# A helical minibinder against an endonuclease VII domain-containing protein

Target, an endonuclease VII domain-containing protein from Burkholderiales (possibly one domain of it): MKTCTACQQEKPLTGFSRDKRRGHAARCKDCRKAEVTAWRTKNRESYNASERQRYAESPAKWERHLRSKYGISLAEYAERLAAQGGCCAICRASGDALRETLAVDHDHATGAVRGLLCAKCNRMLGCAVDRPEVLRAGAEYLINAEAARVWIEAVMEAA

Starting binder, 64 residues: MPSRREQFQHLLQSLADILEALAEAEASGADPAVIEELEAAYDEIIDAIAKAMQRNRNDDDDDR

Folding the sequences together gives this model.
């Protein structure tokens, strides 16, 4: 028997969820259900999508991959992804985490995570050897080429 | 009916909301039971996000 800290009712241990730190949670399942229900009502569409996944794929394999390859947890990855709106930090609209796993980009000197990038943007930085001046020169090259095209079309039309 | 992308964005927003609620609860010294429930919800939403990113497979993948 254990007393719930929220409703103060004494309940059998089966009325409490397991907690890795304490063996069983401090609040009973009924109080936890009320909080989860309020959260689910607020987030109904997201919650319903999660429940409709009948194939319970374990995220444990995913977390082992992230920890092995990038040294971050699934939670850290998800938090960064949320901060980026679910998209590549550079190209935004084209780097969709639903269609591809975004790579974890690191500063090679410090080991610090810079952000989550799609494969194309990650390769772009690699090709530029992480040099901002190369990326700026590439952008200027494209801008100048477009300006030249517009000018040529305008001259040809005046003729 | 929300698209898969809209549903995924709601999951990400839910994570952001839970993180904010946890920060507020910890800063205000909220009941540990409330914090524990928010932590449980956090774990559920992390799992849901991971599953959403992985479900792009239409069938059993033999060699993806």
């Amino acid at each position: 028997m254990k007393t719930c800290t929220a409703c103060q009712q004494e309940k059998p241990l089966t009325g409490f969820s397991r907690d890795k730190r304490r063996g069983h949670a401090a609040r009973c399942k009924d109080c936890r259900k009320a909080e989860v229900t309020a959260w689910r009502t607020k987030n109904r569409e997201s919650y319903n999508a999660s429940e409709r996944q009948r194939y319970a794929e374990s995220p444990a394999k995913w977390e082992r991959h992230l920890r092995s390859k990038y040294g971050i947890s699934l939670a850290e990855y998800a938090e960064r992804l949320a901060a980026q709106g679910g998209c590549c930090a550079i190209c935004r609209a084209s780097g969709d985490a639903l269609r591809e796993t975004l790579a974890v980009d690191h500063d090679h000197a410090t080991g610090a995570v810079r952000g989550l990038l799609c494969a194309k943007c990650n390769r772009m930085l690699g090709c530029a050897v992480d040099r901002p001046e190369v990326l700026r020169a590439g952008a200027e090259y494209l801008i100048n080429a477009e300006a030249a095209r517009v000018w040529i079309e305008a001259v040809m039309e005046a003729a | 009916m929300p698209s898969r992308r809209e549903q995924f964005q709601h999951l990400l927003q839910s994570l952001a909301d839970i993180l904010e609620a946890l920060a507020e609860a910890e800063a205000s010294g909220a009941d540990p039971a409330v914090i524990e429930e928010l932590e449980a919800a956090y774990d559920e939403i992390i799992d849901a996000i991971a599953k959403a990113m992985q479900r792009n497979r239409n069938d059993d993948d033999d060699d993806r």

## The site

The binder lays two helices against a mostly helical surface. From helix 1, Leu12, Leu15 and Leu19 cover the target's Ala78, Glu79, Leu81 and Ala82. The binder's Phe8 rests on the target's Leu81, Ala97 and Leu98, while its Arg5 pairs with the target's Asp96. From helix 2, Tyr42, Ile46, Ile49, Ala50 and Met53 line the target's stretch from Leu74 to Leu81, and Gln54 reaches its Trp62. A charged tail follows.

All structures and effects on binding here come from prediction, so they are presumably sensible guesses rather than measurements. Each candidate edits the best binder so far, called the parent, and is compared with it.

## Helix 2 against Trp62 and Leu74

With A50F/K51L, predicted binding is improved. The binder's Ala50 touches only the target's Leu74, whereas Phe50 reaches Trp62, Leu74, Tyr77 and Ala78, a nonpolar patch suited to a large ring. Lys51 merely grazes the target, but Leu51 lies against its Arg52 and Tyr55. The pose shifts, trading some hydrophobic contacts for a salt bridge from the binder's Glu44 to the target's Arg40 and a hydrogen bond from Arg57 to the target's Thr101. The two edits share the credit, and this candidate becomes the parent.

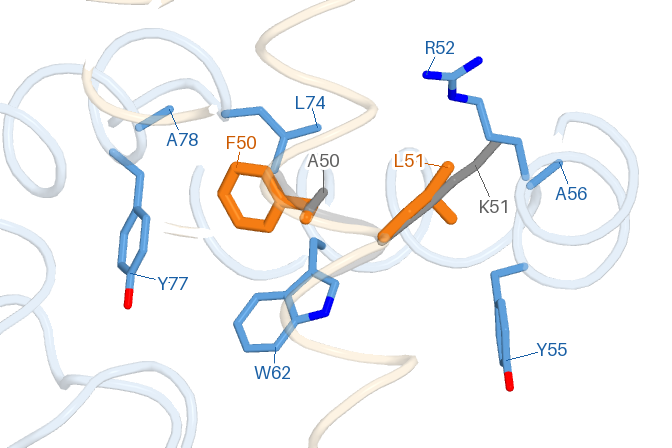
A50F/K51L near the target's Tyr55, Trp62, Leu74 and Tyr77, with old side chains gray, new ones orange and target residues blue. Here and below, any dashes link polar atoms that lie close in one sampled model; the text goes by what most predictions agree on, which may be fewer bonds.

L51K/R57I/R64T is predicted to be damaging. The restored lysine gives up the packing against the target's Arg52 and Tyr55, and Ile57 cannot hydrogen-bond to the target's Thr101. Binder position 64 has no lasting contact either way. The pose moves too, so the cause is hard to isolate, and the parent stays.

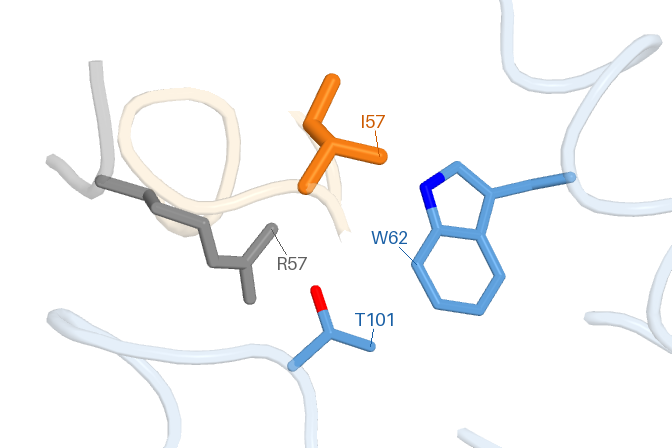
R57I with the target's Trp62 and Thr101.

I46F is predicted to be very harmful. In the parent, Ile46 fits against the target's Leu74, Ala75 and Ala78; with phenylalanine, no reliable complex emerges. Small alanines let a partner helix approach closely, probably leaving too little room for a ring.

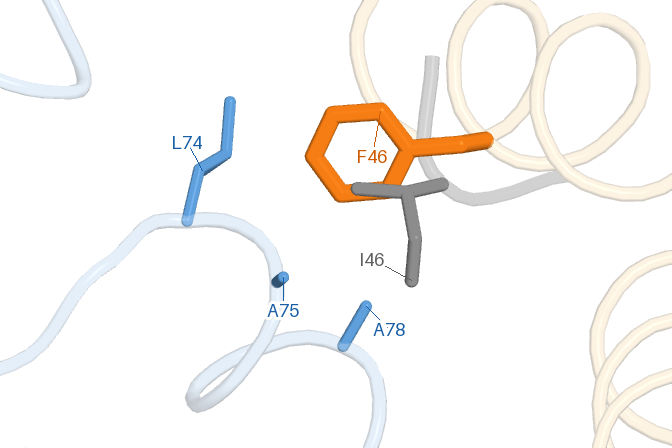
I46F beside the target's Leu74, Ala75 and Ala78.

## The flanks and the tail

Q9N/A40W reduces predicted binding. The binder's Gln9 hydrogen-bonds to the backbone of the target's Gly85, and asparagine, one carbon shorter, loses that bond. Trp40 only brushes the target's Arg40, as alanine does. The lost bond is a plausible cause, though the tryptophan may contribute.

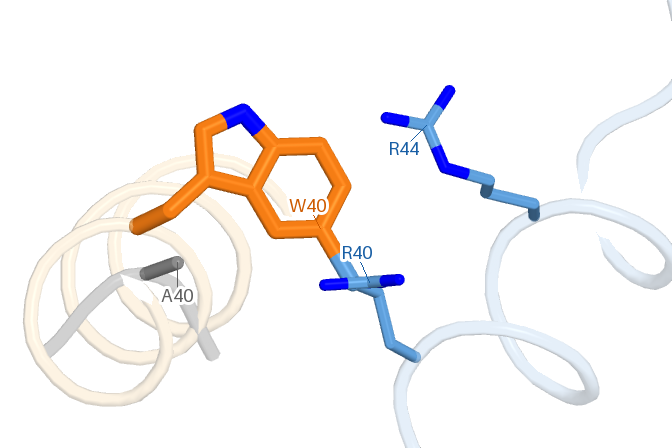
A40W near the target's Arg40 and Arg44.

D62F is predicted to be harmless. Neither aspartate nor phenylalanine holds a contact from this tail position, so the added ring has no apparent partner. The edit is not kept.

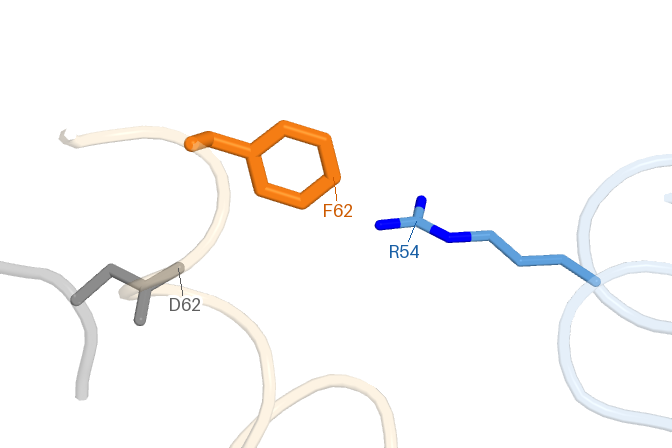
D62F with the target's Arg54.

Predicted binding is sharply reduced by Y42V/R55I/R57H, and the binder's placement becomes uncertain. The parent's Tyr42 covers the target's Ala75 and Glu79 and hydrogen-bonds to the glutamate, which valine cannot do. The candidate also replaces Arg55, which skims the target's Tyr47 and Glu51, and Arg57, the partner of the target's Thr101. These effects cannot be separated.

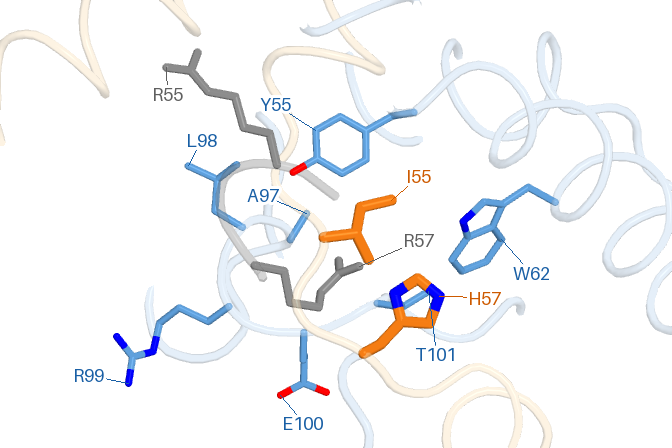
R55I and R57H near the target's Tyr55, Trp62 and Thr101.

L11A/L51Y is predicted to be severely damaging, leaving no trustworthy pose. The binder's Leu11 scarcely meets the target's Asn43, but trimming it could loosen the binder's own helix packing. Tyrosine may also be too bulky where Leu51 meets the target's Arg52 and Tyr55.

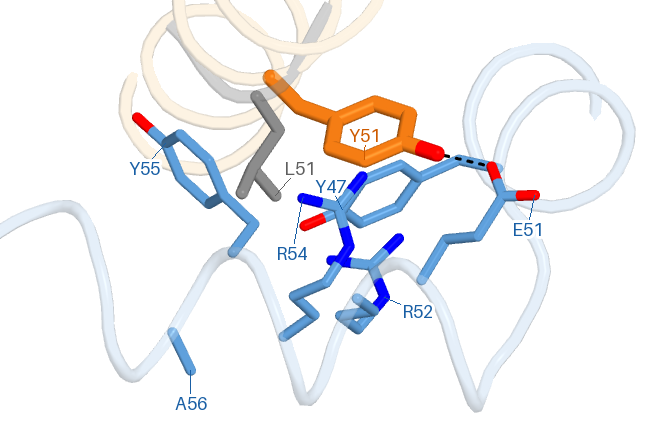
L51Y among the target's Tyr47, Arg52 and Tyr55.

For R4M/L19Y/R64E, predicted binding is greatly reduced. The parent's Arg4 leans on the target's Leu98 and its Leu19 on Glu79, while its Arg64 has no fixed partner. The candidate cannot be placed with confidence. Crowding by Tyr19 is one possibility; another is that removing two positive charges and adding a negative one disfavors the complex.

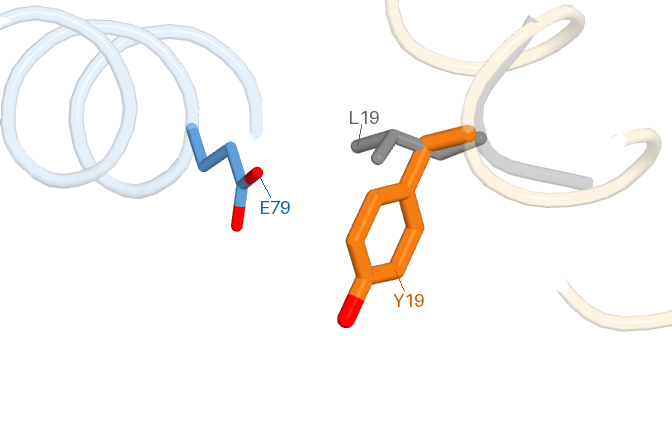
L19Y beside the target's Glu79.

## Around the Leu98 and Trp62 patches

F8M/F50Y is predicted to be highly harmful. It alters both binder phenylalanines, Phe8 on the target's Ala97 and Leu98 and Phe50 in the patch around the target's Trp62, and no dependable pose remains. Methionine lacks the flat ring, while tyrosine may bring a hydroxyl into nonpolar surroundings. Either could be responsible.

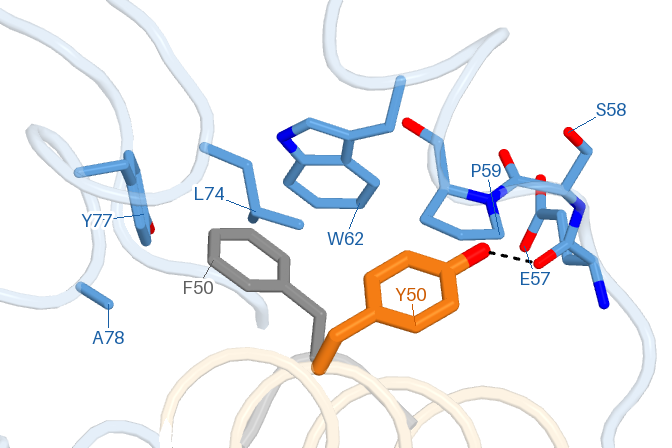
F50Y among the target's Trp62, Leu74, Tyr77 and Ala78.

R57K leaves predicted binding unchanged. Lysine keeps the charge but loses the hydrogen bond to the target's Thr101, which suggests that this bond from a flexible tail is worth little. The parent retains arginine.

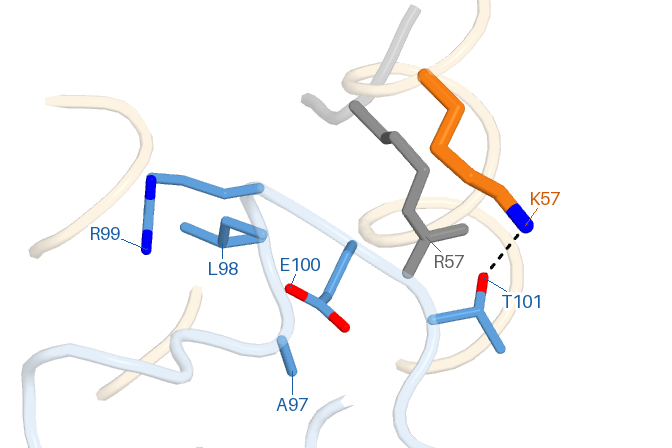
R57K near the target's stretch from Ala97 to Thr101.

R5K/F8I is predicted to be strongly damaging, with no convincing complex. Lysine could in principle replace the binder's Arg5 in pairing with the target's Asp96, though its reach is shorter. Branched isoleucine may fail to cover the target's Ala97 and Leu98 as Phe8 does. Conserving charge and hydrophobicity is not enough here.

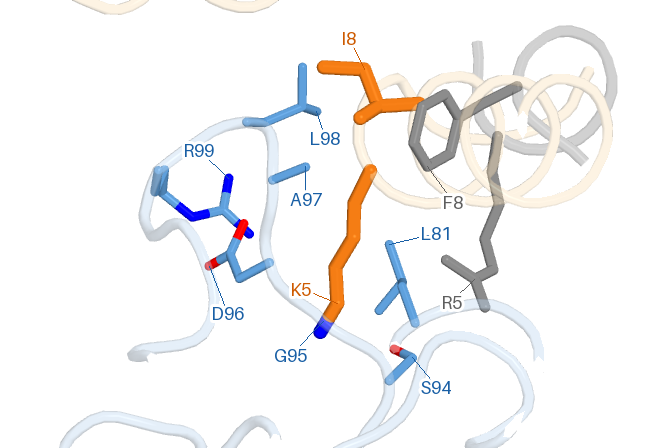
R5K/F8I near the target's Asp96, Ala97 and Leu98.

With L15V/I45P, predicted binding is drastically reduced and the pose is unresolved. Valine has less reach than the binder's Leu15, which lies across the target's Ala78 and Glu79. Ile45 hardly touches the target's Trp39, but proline lacks a backbone hydrogen-bond donor and probably disrupts helix 2.

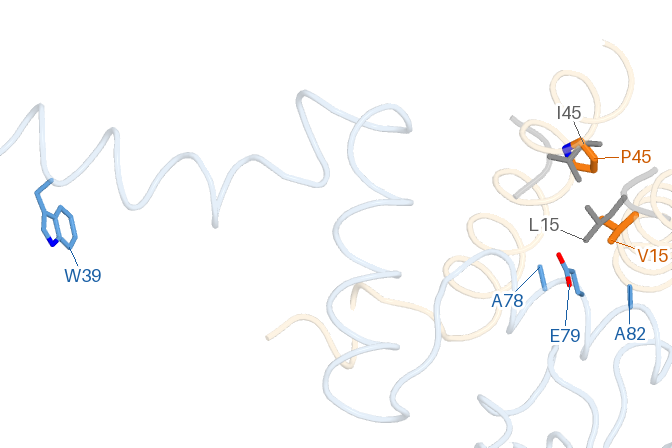
L15V/I45P with the target's Trp39, Ala78 and Glu79.

F50M/Q54R is predicted to be harmful. Met50 touches the same target residues as Phe50. Arg54 keeps glutamine's contact with the target's Trp62, adds packing against Tyr55 and hydrogen-bonds to Ser58. The contacts therefore do not explain the decline, though a flexible methionine may fill the patch less well than a ring.

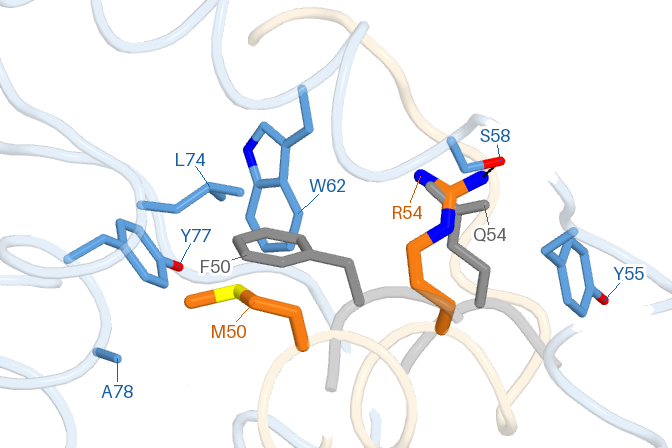
F50M/Q54R near the target's Tyr55, Ser58, Trp62 and Tyr77.

D17R is predicted to be tolerated. Binder position 17 makes no persistent target contact with either residue, consistent with a charge reversal having little effect. It is not carried forward.

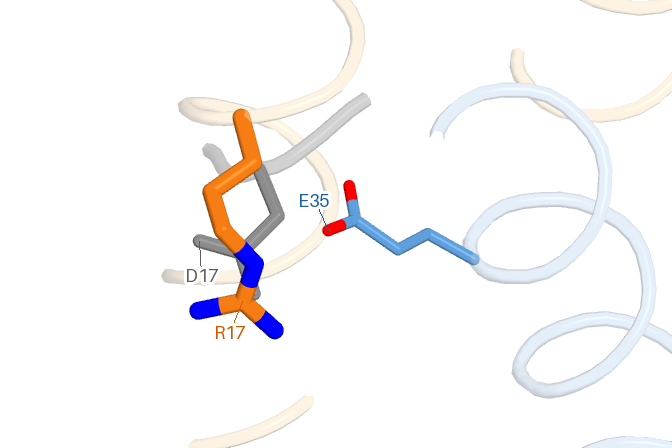
D17R with the target's Glu35.

Predicted binding is heavily reduced with R5L/A41M, which yields no credible pose. Leucine cannot form the salt bridge between the binder's Arg5 and the target's Asp96. Methionine adds bulk where Ala41 just reaches the target's Val36 and Arg40. Lost charge pairing and crowding are both plausible.

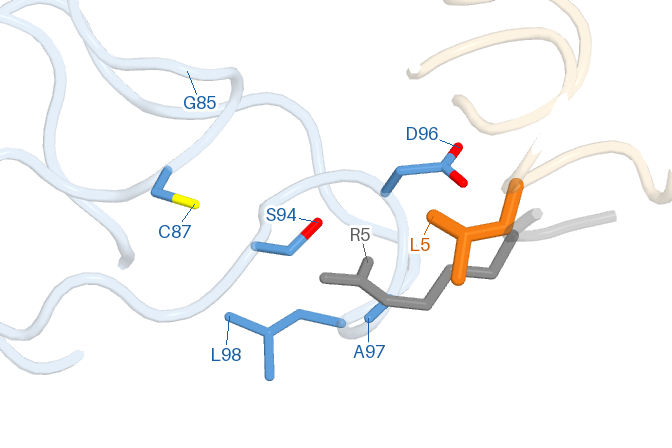
R5L near the target's Asp96, Ala97 and Leu98.

## From the Ala82 edge across to Tyr55

A16R is predicted to be advantageous. The binder's Ala16 makes no sustained contact, but arginine lies along the target's Ala82 and hydrogen-bonds to its backbone. The binder's Leu15 gains contact with Ala82 as well. Near the end of a helix, backbone carbonyls are often available to a long donor, which probably explains the benefit. This candidate becomes the parent.

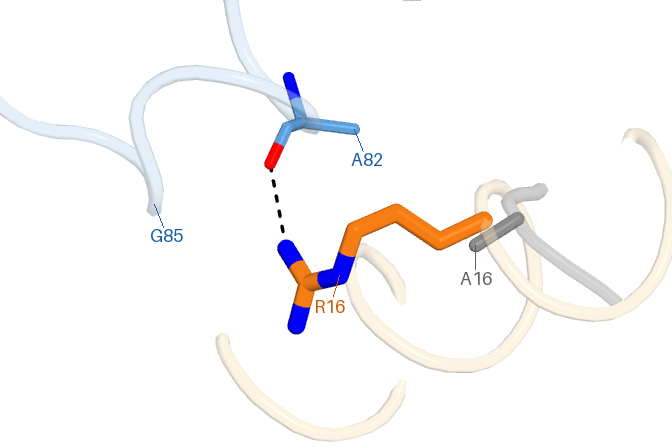
A16R beside the target's Ala82 and Gly85.

F8Y is predicted to be very damaging. The ring leaves the target's Ala97 and Leu98 and settles against Asp96, and the pose shifts. New contacts, including a salt bridge from the binder's Asp60 to the target's Arg99, do not compensate, and the binder's Arg55 loses its pairing with the target's Glu51. One hydroxyl is the only chemical difference, suggesting that this spot accommodates neither its polarity nor its extra length well.

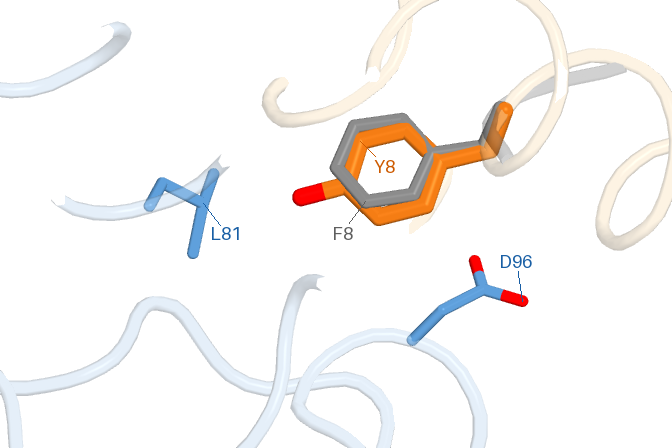
F8Y with the target's Leu81 and Asp96.

Predicted binding is unchanged by Q54I. In the current parent, Gln54 hydrogen-bonds to the target's Ser58; isoleucine instead rests against Tyr55. Polar and nonpolar contacts seem roughly interchangeable here, and a few gains elsewhere make no net difference. Glutamine stays.

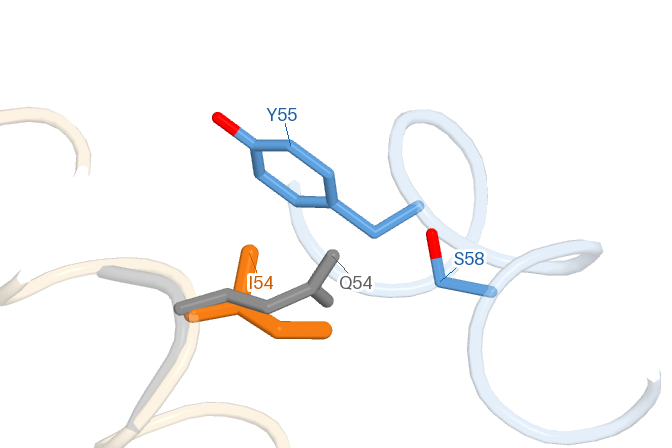
Q54I near the target's Tyr55 and Ser58.

Y42H/L51M/D62F is predicted to be helpful. His42 gives up tyrosine's packing but preserves the hydrogen bond to the target's Glu79. Leu51 has no stable contact in this parent, whereas Met51 meets the target's Tyr47, Tyr55 and Pro59. Phe62 now lies against the target's Lys61, Trp62 and His65, and the binder's Asp47 also reaches Pro59. Since D62F alone changes nothing in the earlier parent, its new contacts apparently depend on context. No single edit can be credited, and all three are kept.

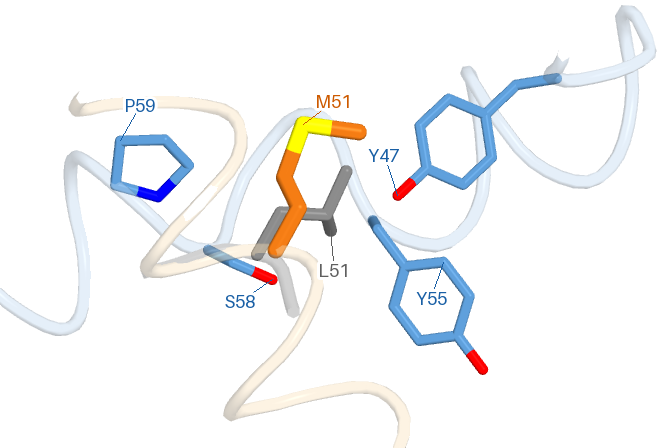
L51M among the target's Tyr47, Tyr55, Ser58 and Pro59.

## The whole interface

That candidate is the best overall, differing from the start by A16R/Y42H/A50F/K51M/D62F. Its predicted binding is greatly improved over the start, and its interface is modelled with confidence.

Final binder: MPSRREQFQHLLQSLRDILEALAEAEASGADPAVIEELEAAHDEIIDAIFMAMQRNRNDDDFDR

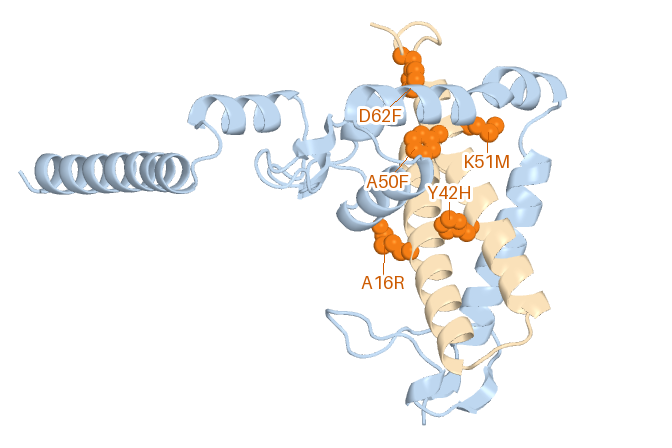
The final complex, with the target pale blue, the binder pale orange and side chains that differ from the start as orange spheres.

## What this target wants

The predictions favor a hydrophobic center with closely matched shapes. Single edits give the clearest evidence: binder position 8 prefers phenylalanine to tyrosine against the target's Ala97 and Leu98, and position 46 prefers isoleucine to phenylalanine against Leu74, Ala75 and Ala78. Phenylalanine also appears to suit position 50, amid the target's Trp62, Leu74 and Tyr77, though it is never edited alone. The binder's leucines 12, 15 and 19 and Met53 complete this surface.

Around it, the predictions favor hydrogen-bond donors with enough reach: Arg16 for the target's Ala82 backbone and, less certainly, Gln9 for its Gly85 backbone and histidine or tyrosine at 42 for its Glu79. Met51 and Phe62 extend the modelled interface over the target's Tyr55 and His65, respectively. Arg5 is prudent to keep, although in the final complex it lies against the target's Leu98, near the like-charged Arg99, without its earlier salt bridge. Binder positions 17, 54 and 57 each tolerate a substitution.

The predictions argue against a ring at 46 or a hydroxyl at 8. With less certainty, because the edits come in groups, they also discourage proline within helix 2, shorter side chains at 9 and 15, and tyrosine at 19, 50 or 51.